Engineer: The target is a cupin domain-containing protein from Pantoea: MKPVLFTAQQQQDLSPWEPIASPLSEPCSMHRAAETEIAQYPGTSMGIWDCTPGIWRRGLMQREYCYFLSGHCFFTPDGGETLEIKAGDSIFFPQQTHGTWDVRETVRKAFFIMGDQPV

The starting binder is a nanobody: QVQLQESGGGLVQAGGSLRLSCAASGRTFRINTMGWFRQAPGKEREFVAAVKWKSGTTYNADSVKGRFTISRDNAKNTVSLQMNSLKPEDTAVYYCAAEVILYFTVESVNYWGQGTQVTVSS

Backbone model:
Amino acid sequence: MKPVLFTAQQQQDLSPWEPIASPLSEPCSMHRAAETEIAQYPGTSMGIWDCTPGIWRRGLMQREYCYFLSGHCFFTPDGGETLEIKAGDSIFFPQQTHGTWDVRETVRKAFFIMGDQPV
Amino acid sequence: QVQLQESGGGLVQAGGSLRLSCAASGRTFRINTMGWFRQAPGKEREFVAAVKWKSGTTYNADSVKGRFTISRDNAKNTVSLQMNSLKPEDTAVYYCAAEVILYFTVESVNYWGQGTQVTVSS
Repeated sequence: MKPVLFTAQQQQDLSPWEPIASPLSEPCSMHRAAETEIAQYPGTSMGIWDCTPGIWRRGLMQREYCYFLSGHCFFTPDGGETLEIKAGDSIFFPQQTHGTWDVRETVRKAFFIMGDQPV
Repeated sequence: QVQLQESGGGLVQAGGSLRLSCAASGRTFRINTMGWFRQAPGKEREFVAAVKWKSGTTYNADSVKGRFTISRDNAKNTVSLQMNSLKPEDTAVYYCAAEVILYFTVESVNYWGQGTQVTVSS
């Protein structure tokens, strides 16, 4: 297996902006992403994700590591305490994490979504 | 936008098989992930299986691993779910679903089908 490079130029090839699927506030947050899958590890990907201000519901099926490059937001896992996230912070999500995001300033995160197992 | 139409549900005896299909139409180039959720009476909608549209990478819930196989046909804009070794606990309404950015969860799915009933008798 070989390293997979995700270049800065590839990170600029972001999807169109789309509304968040489960908004709790108006105006609805918009989000977009640039994603590269790691074919040798099915279900594993890395990428860049942007989201504009708003409050919304999110579920994450897979384990995920995120590093926040910019912005300011809060995440409240269901049944848990609110976490404040600022530029330079990292967060790890266990699989099947559900919660509420409150984005105060447009965020950009680098993410690494971890697949279940290598083939 | 994107419209999803399921087919192939029905009644089957335990140990039997069914094949569900879902046809996508409209702006299908937006699809990132497509797949299936199910909802049994009195329970919350739960993930079953998904496929990344471009790569063909598949995901299965642990409860159906080895028994259910998801596949796609990009030429026909369809996904199919082959369900083998069916059990009474697989009885549910099965919903086709699509998302366009990231994450295949109930909260993150953008488009839903109307659902097709699968009933597995003892």

Where do they meet?

Analyst: Along target strands and neighbouring loops. Numbering each chain sequentially, without an antibody scheme, the binder's CDR3 sets I101 against target H31, L102 against target W49 and F111, and Y103, E107 and S108 around target R58. CDR2 meets the target's acidic E35 and E37, while R30 in CDR1 pairs with target E18. All structures and binding changes here are computed predictions, unconfirmed by measurement.

Engineer: What is the impact of the binder mutation S55N on binding strength?

Analyst: Predicted binding strength decreases. In CDR2, S55 hydrogen-bonds to target E37, which asparagine only grazes. Binder T57 also loses its hydrogen bond to that glutamate, and a new salt bridge from binder K52 apparently fails to compensate. Serine stays.

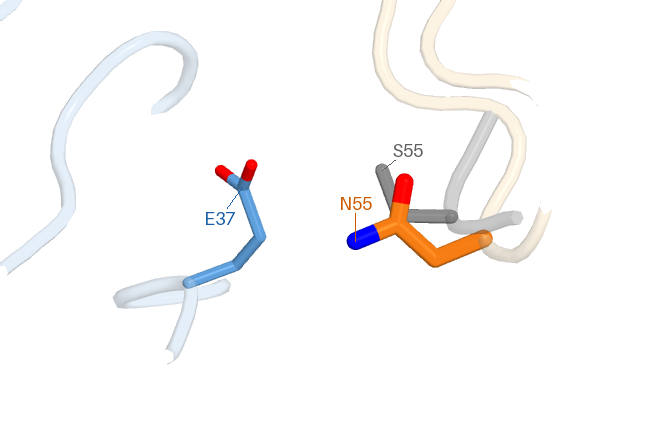
S55N beside target E37, with the old side chain gray, the new one orange and target residues blue. These views use one predicted model apiece and draw its polar contacts as dashes; only those that persist from model to model count as bonds in the text.

Engineer: Will the target be bound less tightly after S108N?

Analyst: No, more tightly, the predictions say. Asparagine keeps serine's hydrogen bond to target R58, packs against it too, and hydrogen-bonds to the backbone of target G59. Its extra reach probably helps. This mutant becomes the best design so far.

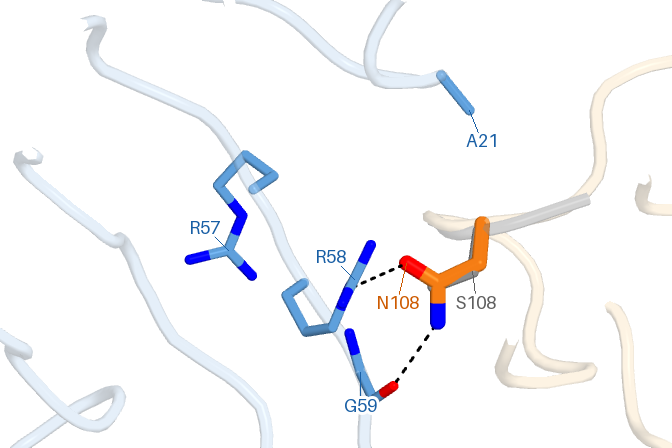
S108N with target A21, R57, R58 and G59.

Engineer: Is Y103D enhancing, neutral or detrimental for affinity?

Analyst: Enhancing, as modelled. Tyrosine lies against target R58, L60, E64 and I113, hydrogen-bonding to E64 and K109. Aspartate gives up much of that but forms a salt bridge with target R58 and a hydrogen bond to the target's M61 backbone. These seem to outweigh the like charge of nearby target E64. D103 is carried forward with N108.

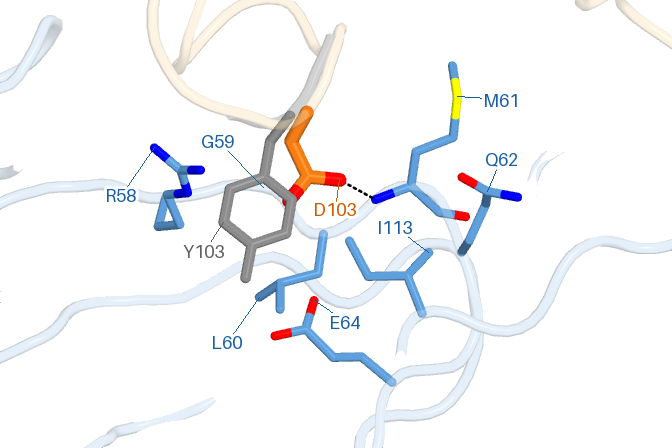
Y103D among target R58, L60, M61, E64 and I113.

Engineer: Does L102V leave binding unchanged?

Analyst: No, predicted binding goes down sharply. Leucine nestles against target A33, E35, W49 and F111, with its backbone hydrogen-bonded to target R58. Valine, a carbon shorter, makes only glancing contacts, suggesting that a hydrophobic side chain here also needs reach. Leucine stays.

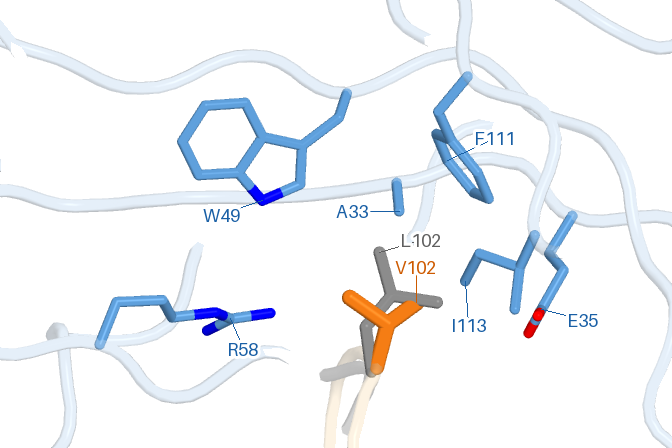
L102V with target A33, E35, W49, R58 and F111.

Engineer: With L102E, is binding tightened or loosened?

Analyst: Loosened, by the look of the prediction. Glutamate hydrogen-bonds to target H31 and W49 and forms a salt bridge with target R58, but binder D103 loses its own bridge there. Trading one bridge for another probably cannot repay the lost hydrophobic packing, so the mutation is dropped.

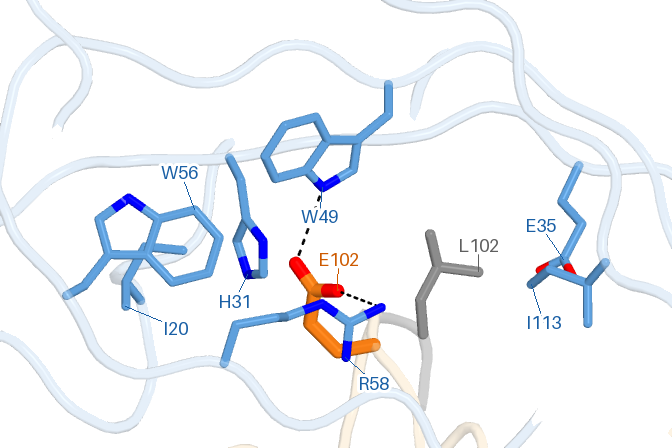
L102E with target H31, E35, W49 and R58.

Engineer: Is N32Y, in CDR1, an upgrade or a downgrade?

Analyst: A large predicted downgrade. Asparagine only brushes target E35. Tyrosine hydrogen-bonds to target E18, but the binder shifts, and that glutamate loses its salt bridge with binder R30 and its packing with binder I101. Despite new contacts with target S15 and P19, the ring seems too bulky for the original arrangement. N32 stays.

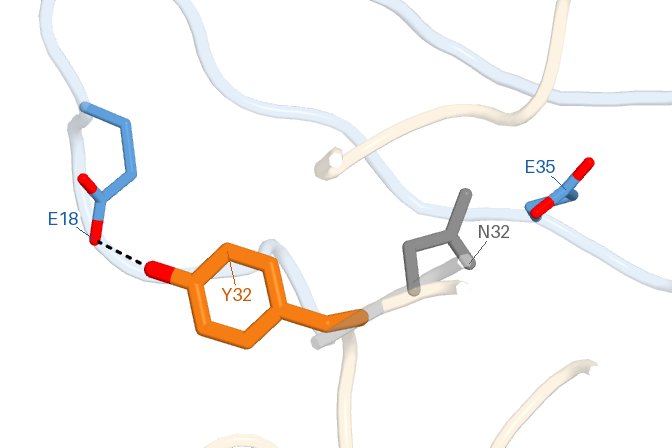
N32Y with target E18 and E35.

Engineer: What does N108R do to binding strength?

Analyst: Predicted strength decreases greatly. Asparagine engages target R58 and G59, whereas the mutant cannot be placed reliably on the target, leaving no contacts to interpret. Repulsion from the target's R57 and R58 is plausible, but only a guess. The mutation is discarded.

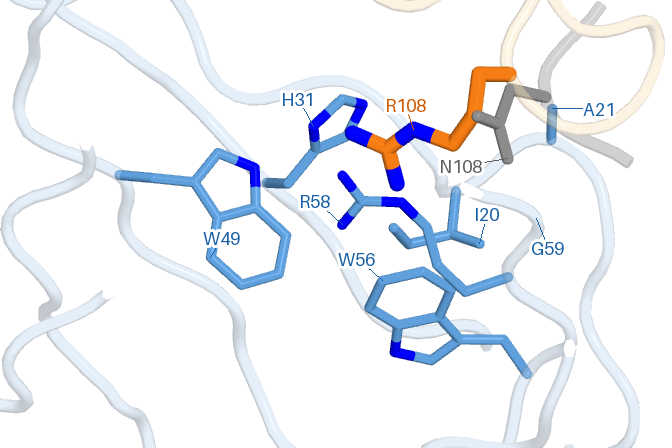
N108R with target W56, R58 and G59.

Engineer: Will the target be held less tightly after I101G?

Analyst: Yes, far less tightly, as computed. Isoleucine rests on target E18, H31 and R32, and its backbone hydrogen-bonds to target R58. Glycine retains just a faint contact with target H31. Removing the side chain likely leaves a gap and makes CDR3 floppier. Isoleucine stays.

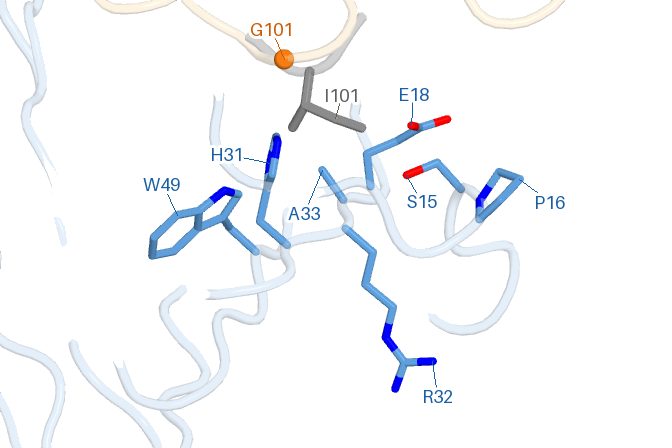
I101G with target E18, H31 and R32.

Engineer: How would you classify I101V/L102E: enhancing, neutral or detrimental?

Analyst: Strongly detrimental to predicted affinity. Valine keeps isoleucine's packing partners, and glutamate again bridges to target R58, but both positions lose their backbone hydrogen bonds to that arginine. Binder D103 and N108 lose packing too. The setback exceeds that of L102E alone, suggesting valine adds a cost, at least in this pairing. Neither is kept.

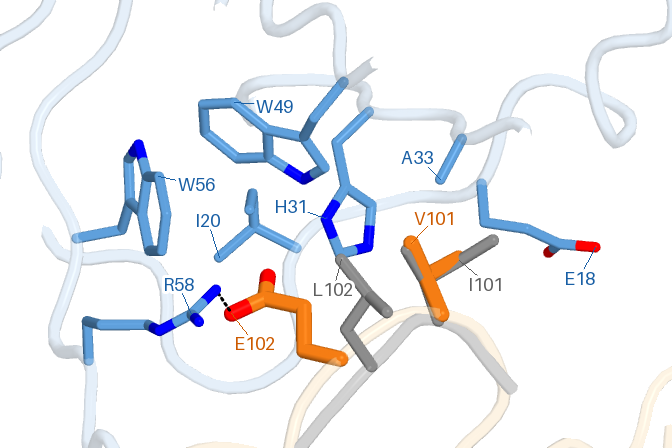
I101V/L102E with target E18, H31, W49 and R58.

Engineer: Does V100L/N108M leave binding unchanged?

Analyst: No, computed binding goes up. In CDR3, L100 leans on target E18 as valine does. Methionine gives up the hydrogen bond to target G59 but lies against target W56 as well as R58. Elsewhere, binder R30 and T105 gain packing, while D103 loses its hydrogen bond to target M61. Added nonpolar contact may explain the gain, though neither mutation can be credited alone. Both join D103 in the best design so far.

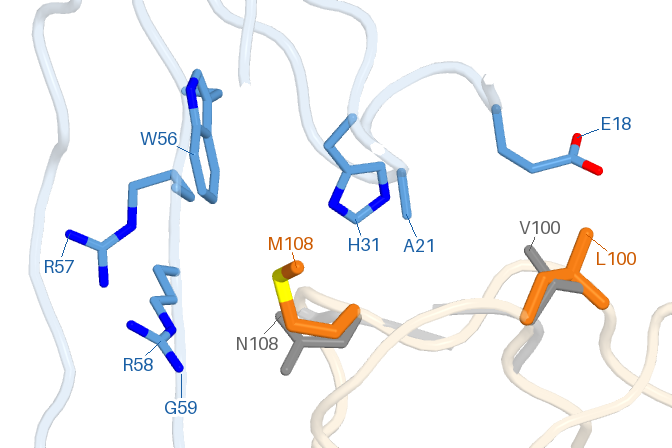
V100L/N108M with target E18, W56, R58 and G59.

Engineer: Does M108L tighten or loosen binding?

Analyst: It loosens it considerably, going by the prediction. Leucine still touches target W56 and R58, but binder E107 loses its salt bridge with target R57, and binder D103 and T105 come away from target L60. The branched side chain may unsettle the loop where flexible methionine fits. M108 stays.

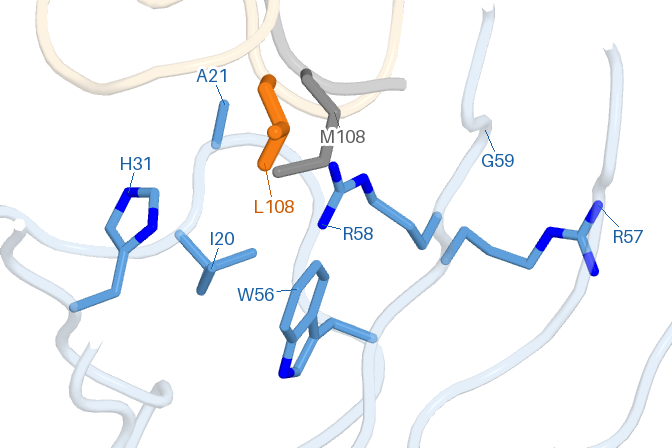
M108L with target W56, R57 and R58.

Engineer: For binding, is I101D an upgrade or a downgrade?

Analyst: A large downgrade, as modelled. Aspartate keeps contact with target H31 and hydrogen-bonds to target W49, but loses isoleucine's packing on target E18 and R32. A negative charge near that glutamate probably adds to the cost. The mutation is set aside.

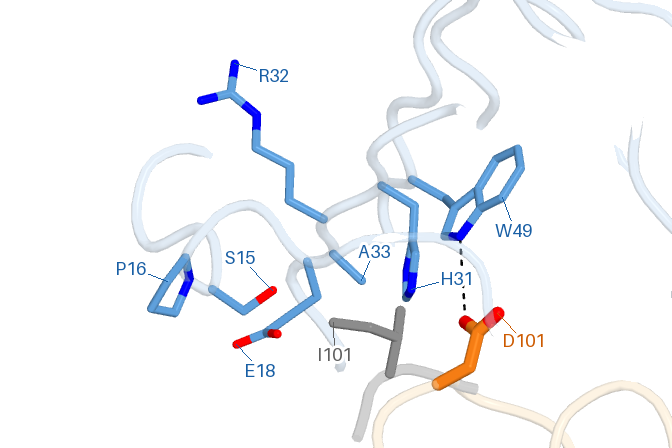
I101D with target E18, H31, R32 and W49.

Engineer: How does K54R affect binding strength?

Analyst: Predicted strength is essentially unaffected. Neither lysine nor arginine makes a lasting target contact from this CDR2 position, and the charge is conserved, so there seems little to gain or lose. K54 stays.

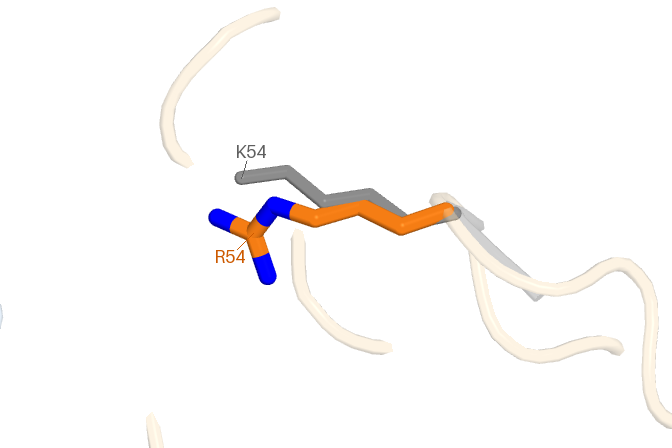
K54R, with no target residue near enough to draw.

Engineer: Is the target bound less tightly after I101T?

Analyst: Yes, less tightly in the prediction. Threonine hydrogen-bonds to target H31 and still packs there and on R32, but no longer on E18. Binder L102 also loses contact with target W49. A small polar side chain seems a poor substitute for isoleucine's bulk, so I101 remains.

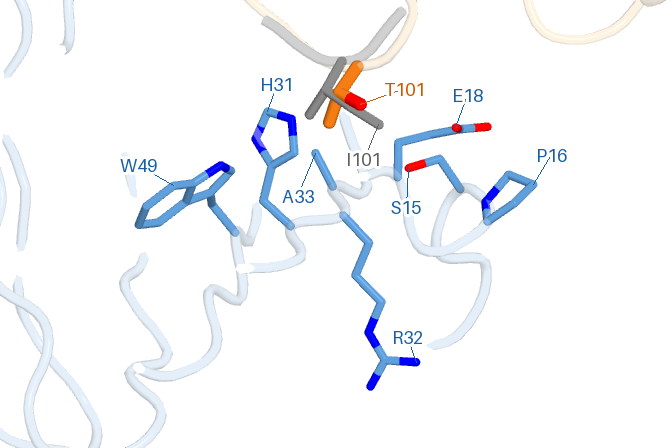
I101T with target E18, H31, R32 and W49.

Engineer: Is Y59F/I101H enhancing, neutral or detrimental?

Analyst: Detrimental to modelled affinity. In CDR2, phenylalanine keeps tyrosine's contact with target G43 and adds M61 and Q62, while histidine retains isoleucine's partners. Binder T57 loses its hydrogen bond to target E37, but binder D103 regains one to target M61. These contacts don't clearly explain the decline, and neither mutation can be singled out. Both are dropped.

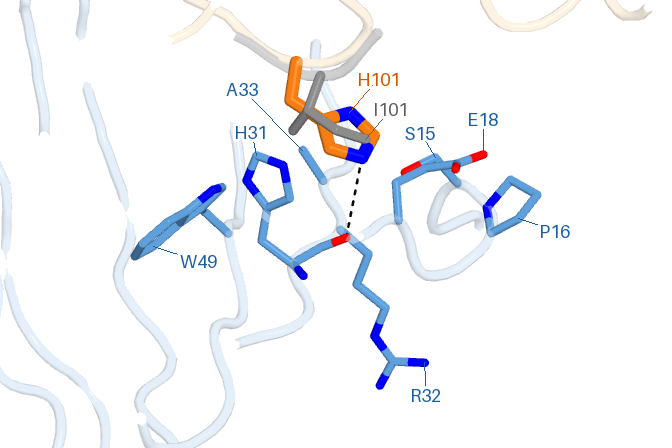
I101H with target E18, H31 and R32.

Engineer: Does L102F leave binding unchanged?

Analyst: Yes, predicted binding is about the same. Phenylalanine keeps leucine's contacts with target W49 and F111 and adds R58 and I113. Losses elsewhere may offset that: binder T57's hydrogen bond to target E37 and binder I101's packing on target R32. The ring appears tolerated, but leucine stays.

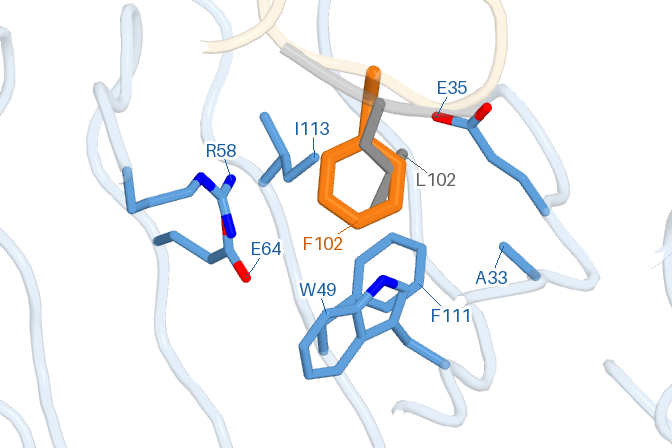
L102F with target W49, R58, F111 and I113.

Engineer: With Y59L, is binding tightened or loosened?

Analyst: Seemingly neither, as computed. Tyrosine rests against target G43, while leucine merely skims target G43, M61 and Q62. That suggests the ring contributes little here. Y59 is retained.

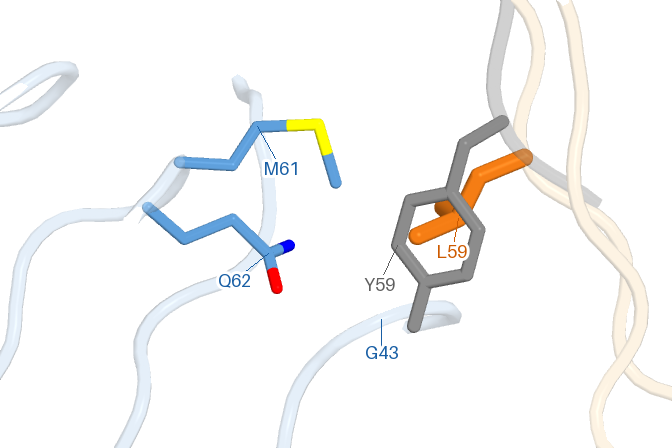
Y59L with target G43, M61 and Q62.

Engineer: Which design comes out best overall?

Analyst: The one carrying V100L/Y103D/S108M relative to the start. It is predicted to bind far better, with a confidently modelled interface. Its sequence is: QVQLQESGGGLVQAGGSLRLSCAASGRTFRINTMGWFRQAPGKEREFVAAVKWKSGTTYNADSVKGRFTISRDNAKNTVSLQMNSLKPEDTAVYYCAAELILDFTVEMVNYWGQGTQVTVSS

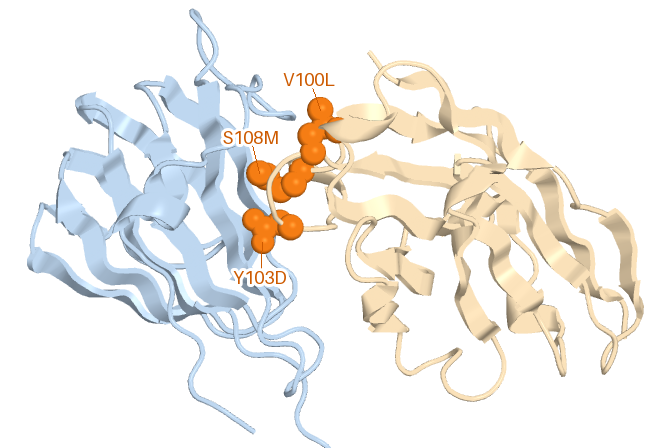
The final complex, with the target pale blue, the binder pale orange and the side chains changed by V100L/Y103D/S108M as orange spheres.

Engineer: So what does this target want from a binder?

Analyst: The predictions favor an interface carried by CDR3, with hydrophobic packing flanked by charge pairs. They favor isoleucine at binder position 101, against target E18, H31 and R32, and a large hydrophobic residue at 102, leucine or phenylalanine, against target W49 and F111. Aspartate at 103 pairs with target R58, while binder E107 pairs with target R57. Methionine at 108, alongside leucine at 100, suits the surface of target W56 and R58.

Around that core, binder R30 and K52 meet target E18 and E35, and the hydroxyls of binder S55 and T57 hold target E37. Binder positions 54 and 59 appear more forgiving. The predictions disfavor small or polar residues at 101, valine or glutamate at 102, arginine or leucine at 108, asparagine at 55 and a bulky tyrosine at 32. At 101 and 102 especially, new hydrogen bonds are not expected to make up for lost hydrophobic packing.